# An antibody Fv against the ribosomal silencing factor RsfS

The binder covers a stretch of β-sheet, with adjoining loops and helix, on RsfS from the FCB group of bacteria. This surface mixes aromatic and aliphatic side chains with acidic ones.

Target: MESLQFAKLISELTKIKKAYNIKIIDLKNVSNIADYFVICSADSDRQVKAIADEVDKNLIERGIKCFHREGYETLNWIIMDYFDVVLHIFRAESRNYYNLEKLWGDAPTINIPDN

Starting Fv: VH: EVQLQQSGAELVRPGASVKLSCTASGFTIIQYGMHWVKQRPEQGLEWIGRIILVFGSTEYDPSFQGKATITADTSSNTAYLELSSLTSEDTAVYYCTRGLSLFSNAMDYWGQGTSVTVSS VL: DIQMTQSPASLSASVGETVTITCRASGNIRNLLAWYQQKQGKSPQLLVYNADNLADGVPSRFSGSGSGTQYSLKINSLQPEDFGSYYCQHTYFRLPSTFGGGTKLEVK

Structure prediction before any mutation:
């Protein structure tokens, strides 16, 4: 699966547990960390966890394992690393505080519609 | 100005533990990964591990599992390295470093180093 | 785990010569590689990050290159202050980091 198609799939999977403000950041010409970041927001710890668990479950069913996960113990900002694509699940206030999007403010972005 | 100020030299007995400190100024440690690096006399650099406070996580080189414990205190902007069950192999200089970003282990600032000597 | 193999272990050269130090990773590290200089009795200092980005204040006679598993540090026209030890490091955050074994650069 091409990495943009994978980023879009992950974006759609986050919607199952009602992630919102979903953005894809294209890092291919800006950083060697990954091809894309997928960034989304949630309103509670339970919702952050539910989004992470649902994405993990669906990708495991497709034979895709998460390489690295951070923040699952705190539920303010979860990172799910799929090598070419990295998913970031934020509590809304944490997203504003860390302002990850500004770090790559010149990178191309795609806004994914809710629902 | 970014600085990492490490605690002073330690002379310790085998079997004891030691806790080293690294106080940061010019930045807030919660925004970075903080790393520890070992260098034995006339030897190369060994990565011990790192702490990332925003995620509440630590990572260690497998050879330091059970030997090293990395902690930090955001209120004092200080990272710590505890070494347990000291042996002569632990005699080294220990560096505290700042990671370039949360997504890079490159080390853009280094402390002055703390000498630990383990002798009977 | 990614292991770094650095060569040569030692190198003698004269002021004005151009030297190259190499580092091989046991797997693809996507150019996430740093180079450090350590002068005798001092802390290491970052020279290069992401394989080919010069750190602030580093003279342009230093350059990094490479991709995949093979990387190099080149020092054009050696100056007296360039003698010391050099280390590579893979810098990918999702893995435990490792240093190469080092290269001691000595005056001939």
């Amino acid at each position: 699966m091409e990495s943009l198609q994978f980023a879009k799939l992950i974006s759609e999977l986050t919607k199952i547990k009602k992630a919102y403000n979903i953005k894809i950041i294209d890092l291919k010409n800006v950083s060697n960390i990954a091809d894309y970041f997928v960034i989304c927001s949630a309103d509670s710890d339970r919702q952050v966890k539910a989004i992470a668990d649902e994405v993990d479950k669906n990708l495991i069913e497709r034979g895709i394992k998460c390489f690295h996960r951070e923040g699952y113990e705190t539920l303010n900002w979860i990172i799910m690393d799929y090598f070419d694509v990295v998913l970031h699940i934020f509590r809304a206030e944490s997203r504003n505080y860390y302002n990850l999007e500004k770090l790559w403010g010149d990178a191309p972005t795609i806004n994914i519609p809710d629902n | 100005e970014v600085q990492l100020q490490q605690s002073g030299a330690e002379l310790v007995r085998p079997g004891a533990s030691v806790k080293l400190s690294c106080t940061a100024s010019g930045f807030t440690i919660i925004q970075y990964g903080m790393h520890w690096v070992k260098q034995r006399p006339e030897q190369g650099l060994e990565w011990i591990g790192r702490i990332i406070l925003v995620f509440g996580s630590t990572e260690y080189d497998p050879s330091f599992q059970g030997k090293a414990t990395i902690t930090a205190d955001t209120s004092s902007n200080t990272a710590y390295l505890e070494l347990s069950s000291l042996t002569s192999e632990d005699t080294a200089v220990y560096y505290c470093t700042r990671g370039l970003s949360l997504f890079s282990n490159a080390m853009d600032y280094w402390g002055q180093g703390t000498s630990v000597t383990v002798s009977s | 785990d990614i292991q770094m193999t650095q060569s040569p272990a030692s190198l003698s050269a004269s002021v004005g010569e151009t030297v190259t130090i190499t580092c091989r990773a046991s797997g693809n590290i996507r150019n996430l590689l740093a180079w450090y200089q350590q002068k005798q009795g001092k802390s290491p200092q970052l020279l290069v990050y992401n394989a080919d980005n010069l750190a602030d204040g580093v003279p342009s006679r230093f350059s990094g290159s490479g991709s995949g598993t093979q990387y190099s540090l080149k020092i054009n026209s050696l100056q007296p202050e360039d003698f010391g030890s050099y280390y590579c490091q893979h810098t990918y955050f999702r893995l435990p980091s490792t240093f190469g074994g080092g290269t001691k650069l000595e005056v001939k």

Binder residues carry H: for the heavy chain or L: for the light chain, and unprefixed residues belong to the target. Numbering is sequential along each chain rather than by an antibody scheme.

All structures here are computed, and each change in binding is a model's prediction about the interface, not a measurement. Every mutant is made from and compared with the reference, the best design so far, which is initially the starting Fv.

## The light-chain loops and CDR-H2

The first mutant combines L to P at position L:32 with R to D at position L:94. In CDR-L1, L:L32 rests against N32. In CDR-L3, L:R94 lies against H68, D81 and F83, forms a salt bridge with D81 and hydrogen-bonds to the F83 backbone. The calculation strongly disfavors the pair and gives no reliable pose. Aspartate probably repels D81, and proline may distort CDR-L1, but their effects cannot be separated.

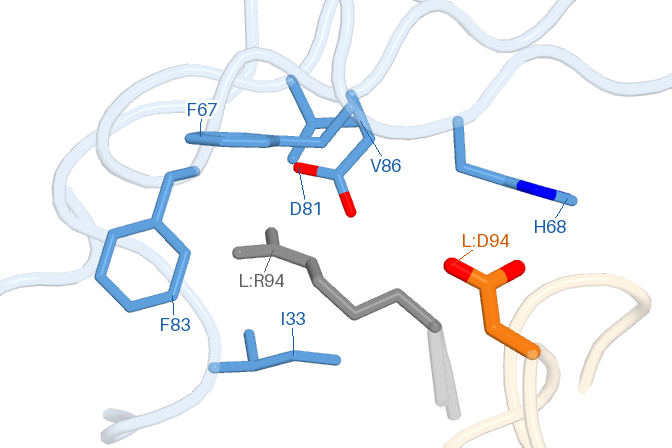
R to D at position L:94 near H68, D81 and F83, with the old side chain gray, the new one orange and target residues blue. Here and below, any dashes link polar atoms that lie close in one sampled model; the description keeps to bonds found in a majority of the models.

In CDR-H2, V to H at position H:54 comes with S to N at position H:57. H:V54 touches W77 and Y98, while H:S57 hydrogen-bonds to E70. This mutant scores below the reference, and its placement is uncertain. A polar ring may suit the aromatic patch less than valine does, or the longer asparagine may misalign the hydrogen bond.

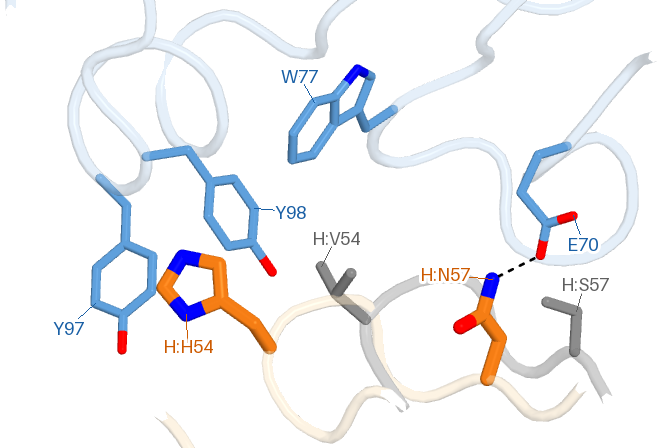
V to H at position H:54 and S to N at position H:57, with E70, W77 and Y98.

R to Y at position L:30 replaces a CDR-L1 arginine that pairs with D35 and D84, leans on F83 and makes a backbone hydrogen bond with N32. The score is essentially unchanged. Tyrosine keeps only the hydrogen bond, while H:F103 gains contact with F37. The salt bridges appear dispensable, perhaps because they are exposed to water. The reference keeps arginine.

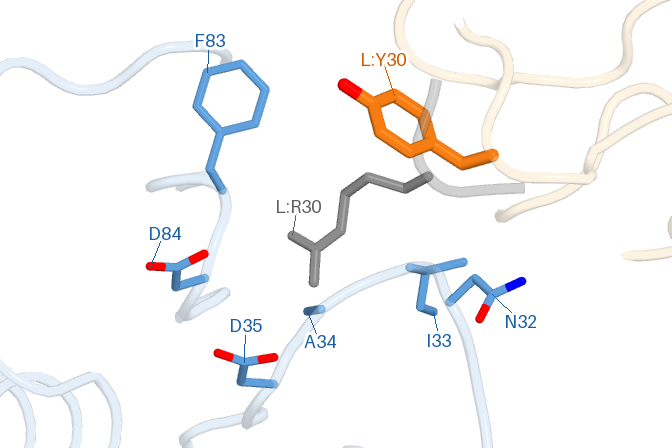
R to Y at position L:30, with N32, D35, F83 and D84.

R to K at position L:94 retains the positive charge beside D81 but changes the group that meets H68 and F83. The calculation disfavors it, and no dependable pose emerges. Charge alone seems insufficient in this setting, where arginine's flat guanidinium can both lie against rings and donate hydrogen bonds in several directions.

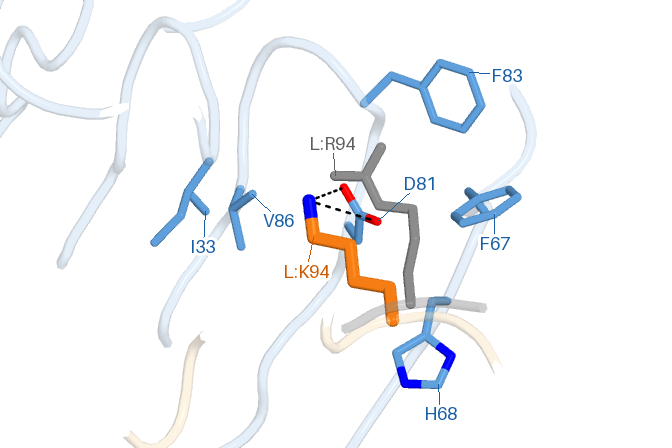
R to K at position L:94, with H68, D81 and F83.

R to G at position L:30 removes the side chain that reaches D35, D84 and F83. The mutant falls below the reference, without a trustworthy placement. Since tyrosine is tolerated without the salt bridges, the likelier cause is lost bulk or a more flexible loop that holds the backbone bond to N32 less well.

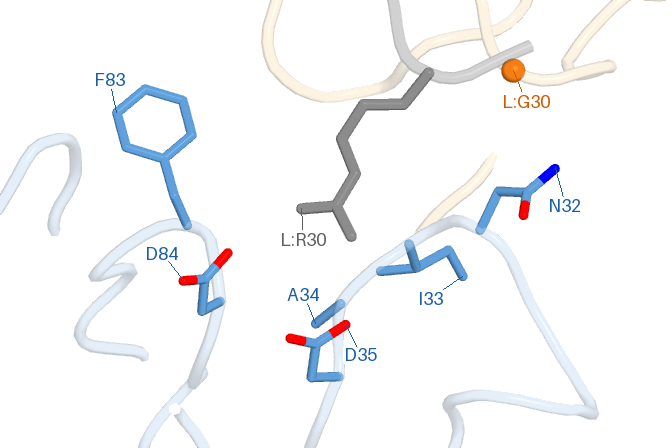
R to G at position L:30, with N32, D35, F83 and D84.

Within CDR-L3, Y to D at position L:92 accompanies R to L at position L:94. The tyrosine rests on F83, and the arginine engages H68, D81 and F83. Together the replacements score far below the reference, leaving the pose unresolved. They add a negative charge and remove a positive one near D81, a plausible penalty that cannot be assigned to either alone.

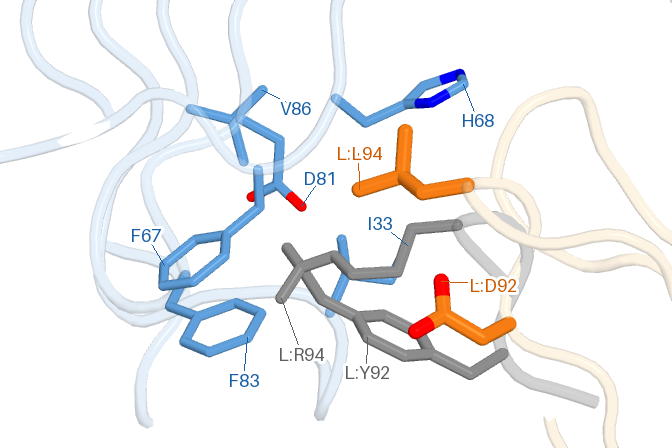
Y to D at position L:92 and R to L at position L:94, with H68, D81 and F83.

L to V at position L:32 shortens the side chain touching N32. It is disfavored, and the model cannot settle on a pose. Valine may be too small to fill the space against this target loop.

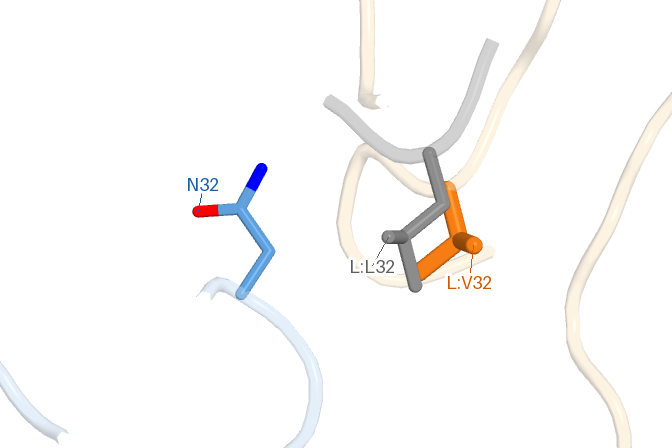
L to V at position L:32, beside N32.

## CDR-H3 and the neighboring light chain

F to W at position H:103 enlarges a CDR-H3 ring nestled among I33, W77, I79, H88 and L100. The result scores below the reference and has no reliable geometry. This largely hydrophobic pocket probably fits a phenyl ring more readily than the wider indole.

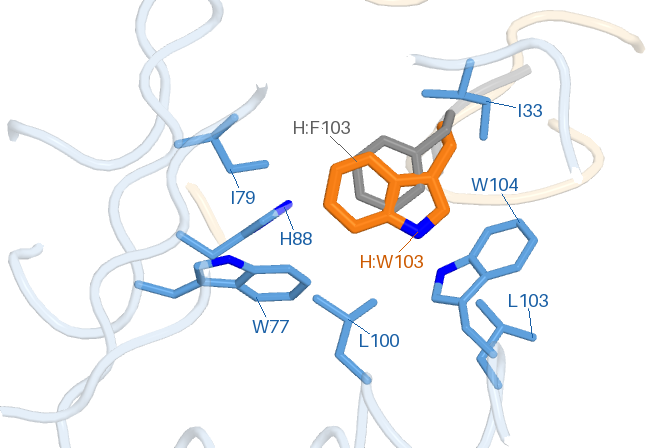
F to W at position H:103, among I33, W77, I79, H88 and L100.

R to V at position L:94 puts a short, branched side chain where arginine meets H68, D81 and F83. The calculation disfavors this mutant, whose placement remains unclear. Valine cannot supply the salt bridge or the side-chain hydrogen bond, and nothing else in this design appears to compensate.

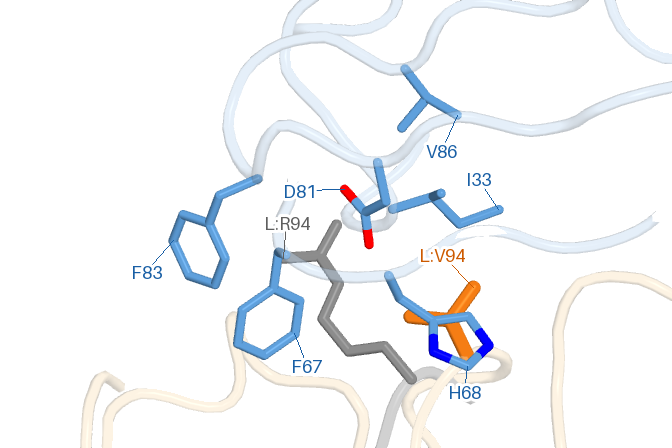
R to V at position L:94, with H68, D81 and F83.

L to V at position H:102 trims a residue lying against W77. The mutant scores level with the reference. Valine still reaches W77, and H:F103 picks up F37, suggesting that either aliphatic side chain is adequate here. The replacement is not carried forward.

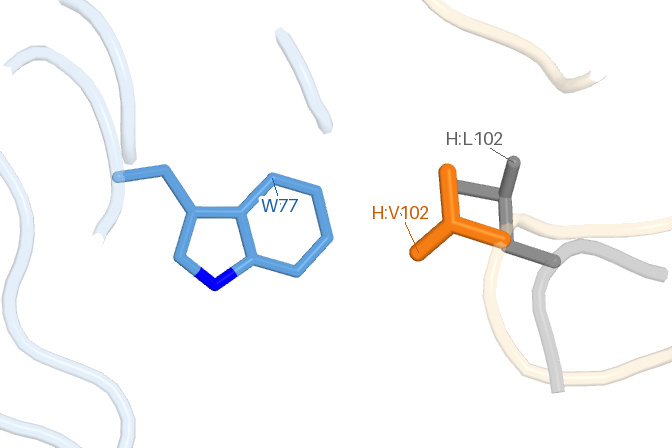
L to V at position H:102, beside W77.

L to I at position L:32 changes the branching of the residue against N32. The calculation has no real preference. Isoleucine keeps that contact, while L:N28 gains F83 and L:R94 gains I33. Set beside valine, this suggests that size matters more than branching. Leucine stays in the reference.

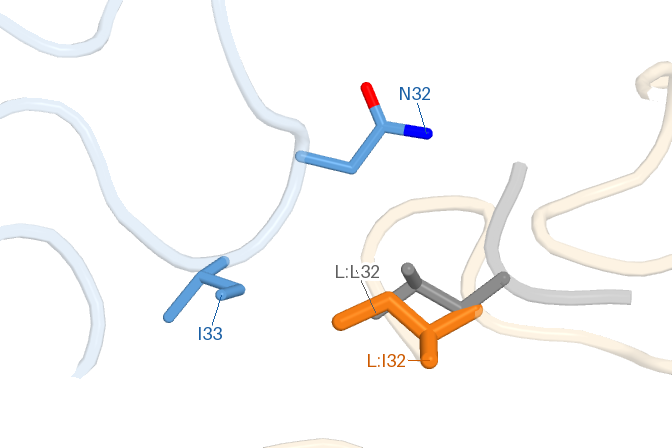
L to I at position L:32, with N32 and I33.

## Around the acidic residues E70 and D81

S to D at position H:57 is paired with Y to R at position L:92. The serine hydrogen-bonds to E70, and the tyrosine contacts F83. This combination is strongly disfavored and yields no credible pose. Aspartate would put a carboxylate beside E70, a likely source of repulsion, although this mutant alone cannot apportion the effect.

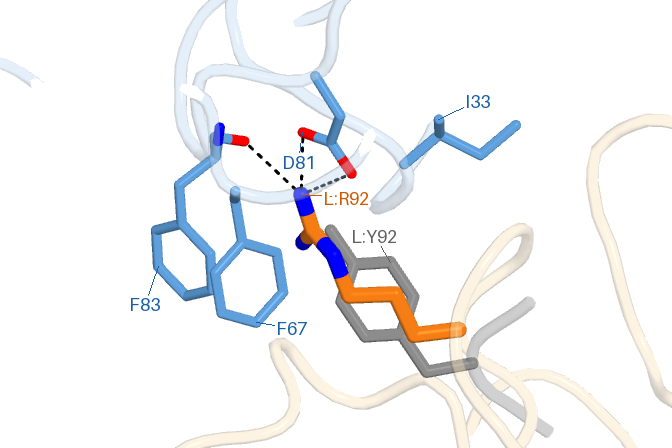
Y to R at position L:92, with I33, D81 and F83.

Y to R at position L:92 is then made alone, again replacing the ring against F83. It scores above the reference and is carried forward. L:R92 keeps the F83 contact, forms a salt bridge with D81 and hydrogen-bonds to the backbones of I33 and F83. L:N28 now touches F83, and L:F93 touches H68 and D81. Meanwhile L:R94 lets go of D81, and L:R30 loses its backbone bond to N32.

Arginine seems well placed at L:92 to satisfy the carboxylate and backbone carbonyls together. The comparison also points to H:D57 as the liability in the preceding pair.

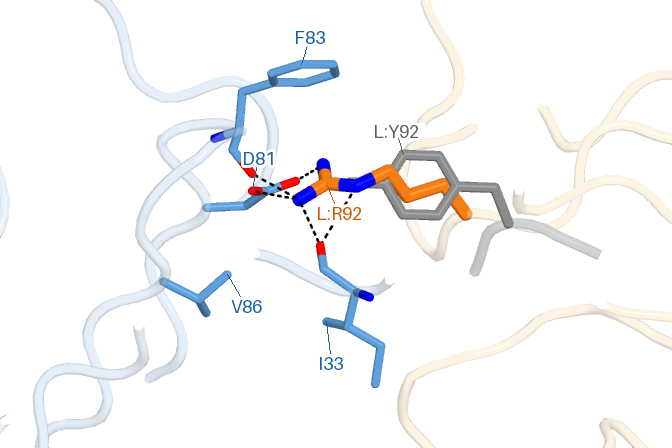
Y to R at position L:92, with I33, D81, F83 and V86.

## CDR-H1 and the edges of the sheet

I to P at position H:30 alters a CDR-H1 residue with no persistent target contact. The calculation disfavors it. Proline makes no lasting contact either, so the contacts do not explain the drop.

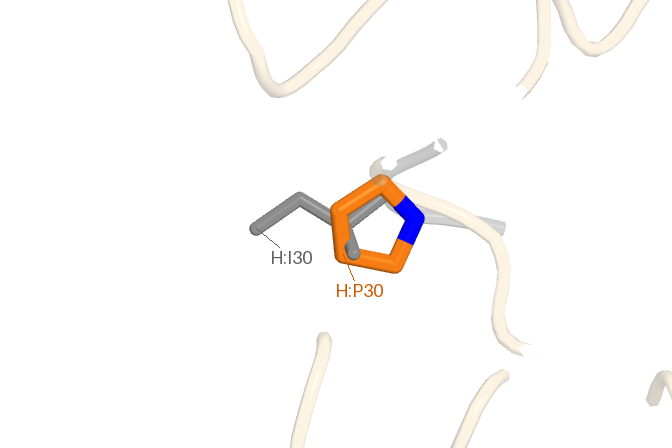
I to P at position H:30, with no target residue close enough to draw.

R to L at position L:94 replaces an arginine that, in the current reference, lies against F67. This mutant is favored by the calculation and becomes the reference. Leucine settles against H68 and E70, and H:F103 gains F37. Contacts lapse between H:F55 and G71, H:F103 and I79, and L:F93 and H68.

With L:R92 serving D81, this position is probably free to take a nonpolar side chain. The earlier, disfavored replacements here, leucine included, all lack L:R92.

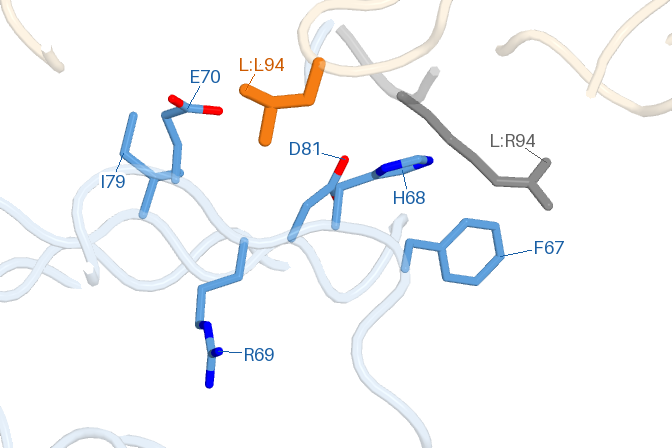
R to L at position L:94, with F67, H68, E70 and D81.

I to P at position H:30 returns alongside Y to P at position H:32. Neither original residue touches the target consistently. The pair scores above the reference, and both replacements are kept. H:P30 now lies against W77 and Y98, H:I29 reaches Y97 and Y98, and H:F55 regains G71. H:P32 has no stable contact of its own.

The prolines may shape CDR-H1 so that it meets the aromatic patch. H:P32 is untested alone, however, and the reference has gained L:L94 since H:P30 was tried singly, so neither proline can take sole credit.

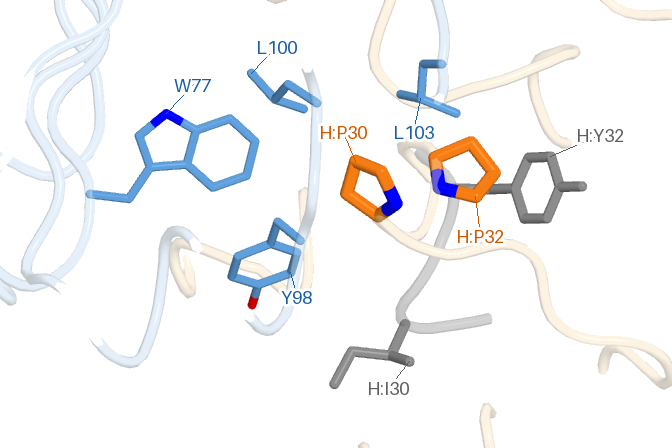
I to P at position H:30 and Y to P at position H:32, with the old binder overlaid on the new pose near W77 and Y98.

R to W at position H:50 is combined with L to V at position L:32. In the reference, H:R50 of CDR-H2 forms a salt bridge with E70, and L:L32 touches N32. The mutant scores far below the reference. Tryptophan finds no consistent partner, valine still meets N32, and contacts are lost between H:P30 and Y98 and between L:F93 and I79. Losing the salt bridge probably contributes, but valine is disfavored alone in the starting Fv and may share the responsibility.

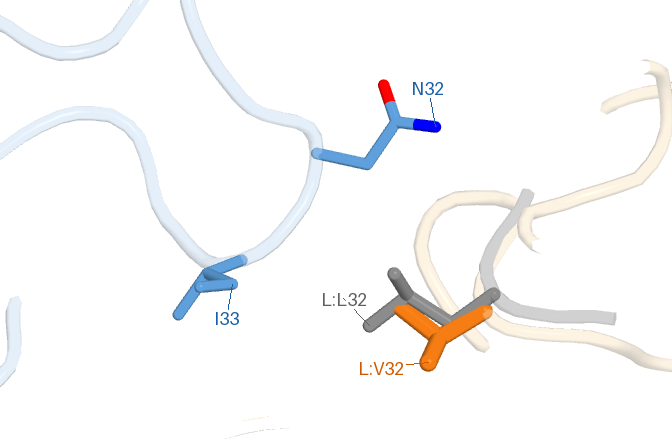
L to V at position L:32, with N32 and I33.

## What the RsfS surface asks of a binder

The best design carries H:P30, H:P32, L:R92 and L:L94. It scores far above the starting Fv, and its interface is predicted with confidence.

Best design: VH: EVQLQQSGAELVRPGASVKLSCTASGFTIPQPGMHWVKQRPEQGLEWIGRIILVFGSTEYDPSFQGKATITADTSSNTAYLELSSLTSEDTAVYYCTRGLSLFSNAMDYWGQGTSVTVSS VL: DIQMTQSPASLSASVGETVTITCRASGNIRNLLAWYQQKQGKSPQLLVYNADNLADGVPSRFSGSGSGTQYSLKINSLQPEDFGSYYCQHTRFLLPSTFGGGTKLEVK

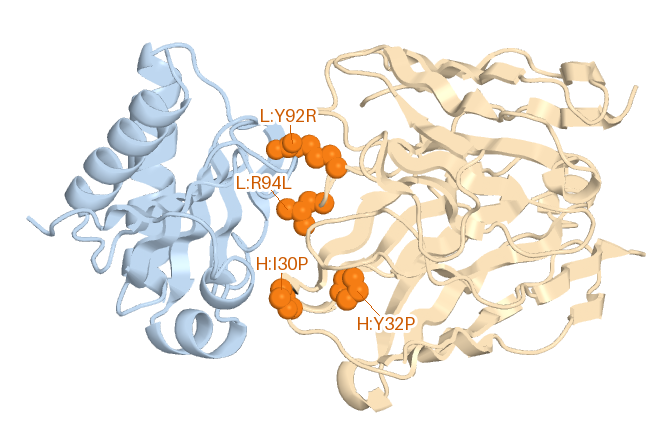
The whole final complex, with the target pale blue, the binder pale orange and side chains that differ from the start as orange spheres.

The predictions favor a hydrophobic center, with phenylalanine at H:103 among I33, F37, W77, H88, L100 and W104. H:V54, H:F55 and leucine or valine at H:102 cover W77. H:I29 and H:P30 extend this nonpolar cover toward Y97 and Y98, in a loop that also carries H:P32.

Around that center, the calculation prefers positive charges and hydrogen-bond donors facing the acids: L:R92 at D81 and the nearby backbone, and probably H:R50 and H:S57 at E70. With L:R92 present, leucine is favored at L:94, against H68, E70 and I79, while L:F93 covers I33, I79 and V86. Leucine or isoleucine suits L:32, and L:30 accepts arginine or tyrosine.

The predictions argue against tryptophan at H:103, glycine at L:30, valine at L:32, and giving up L:R94 before another residue engages D81. Every mutant that adds an aspartate near E70 or D81 is strongly disfavored, though each also carries a second replacement.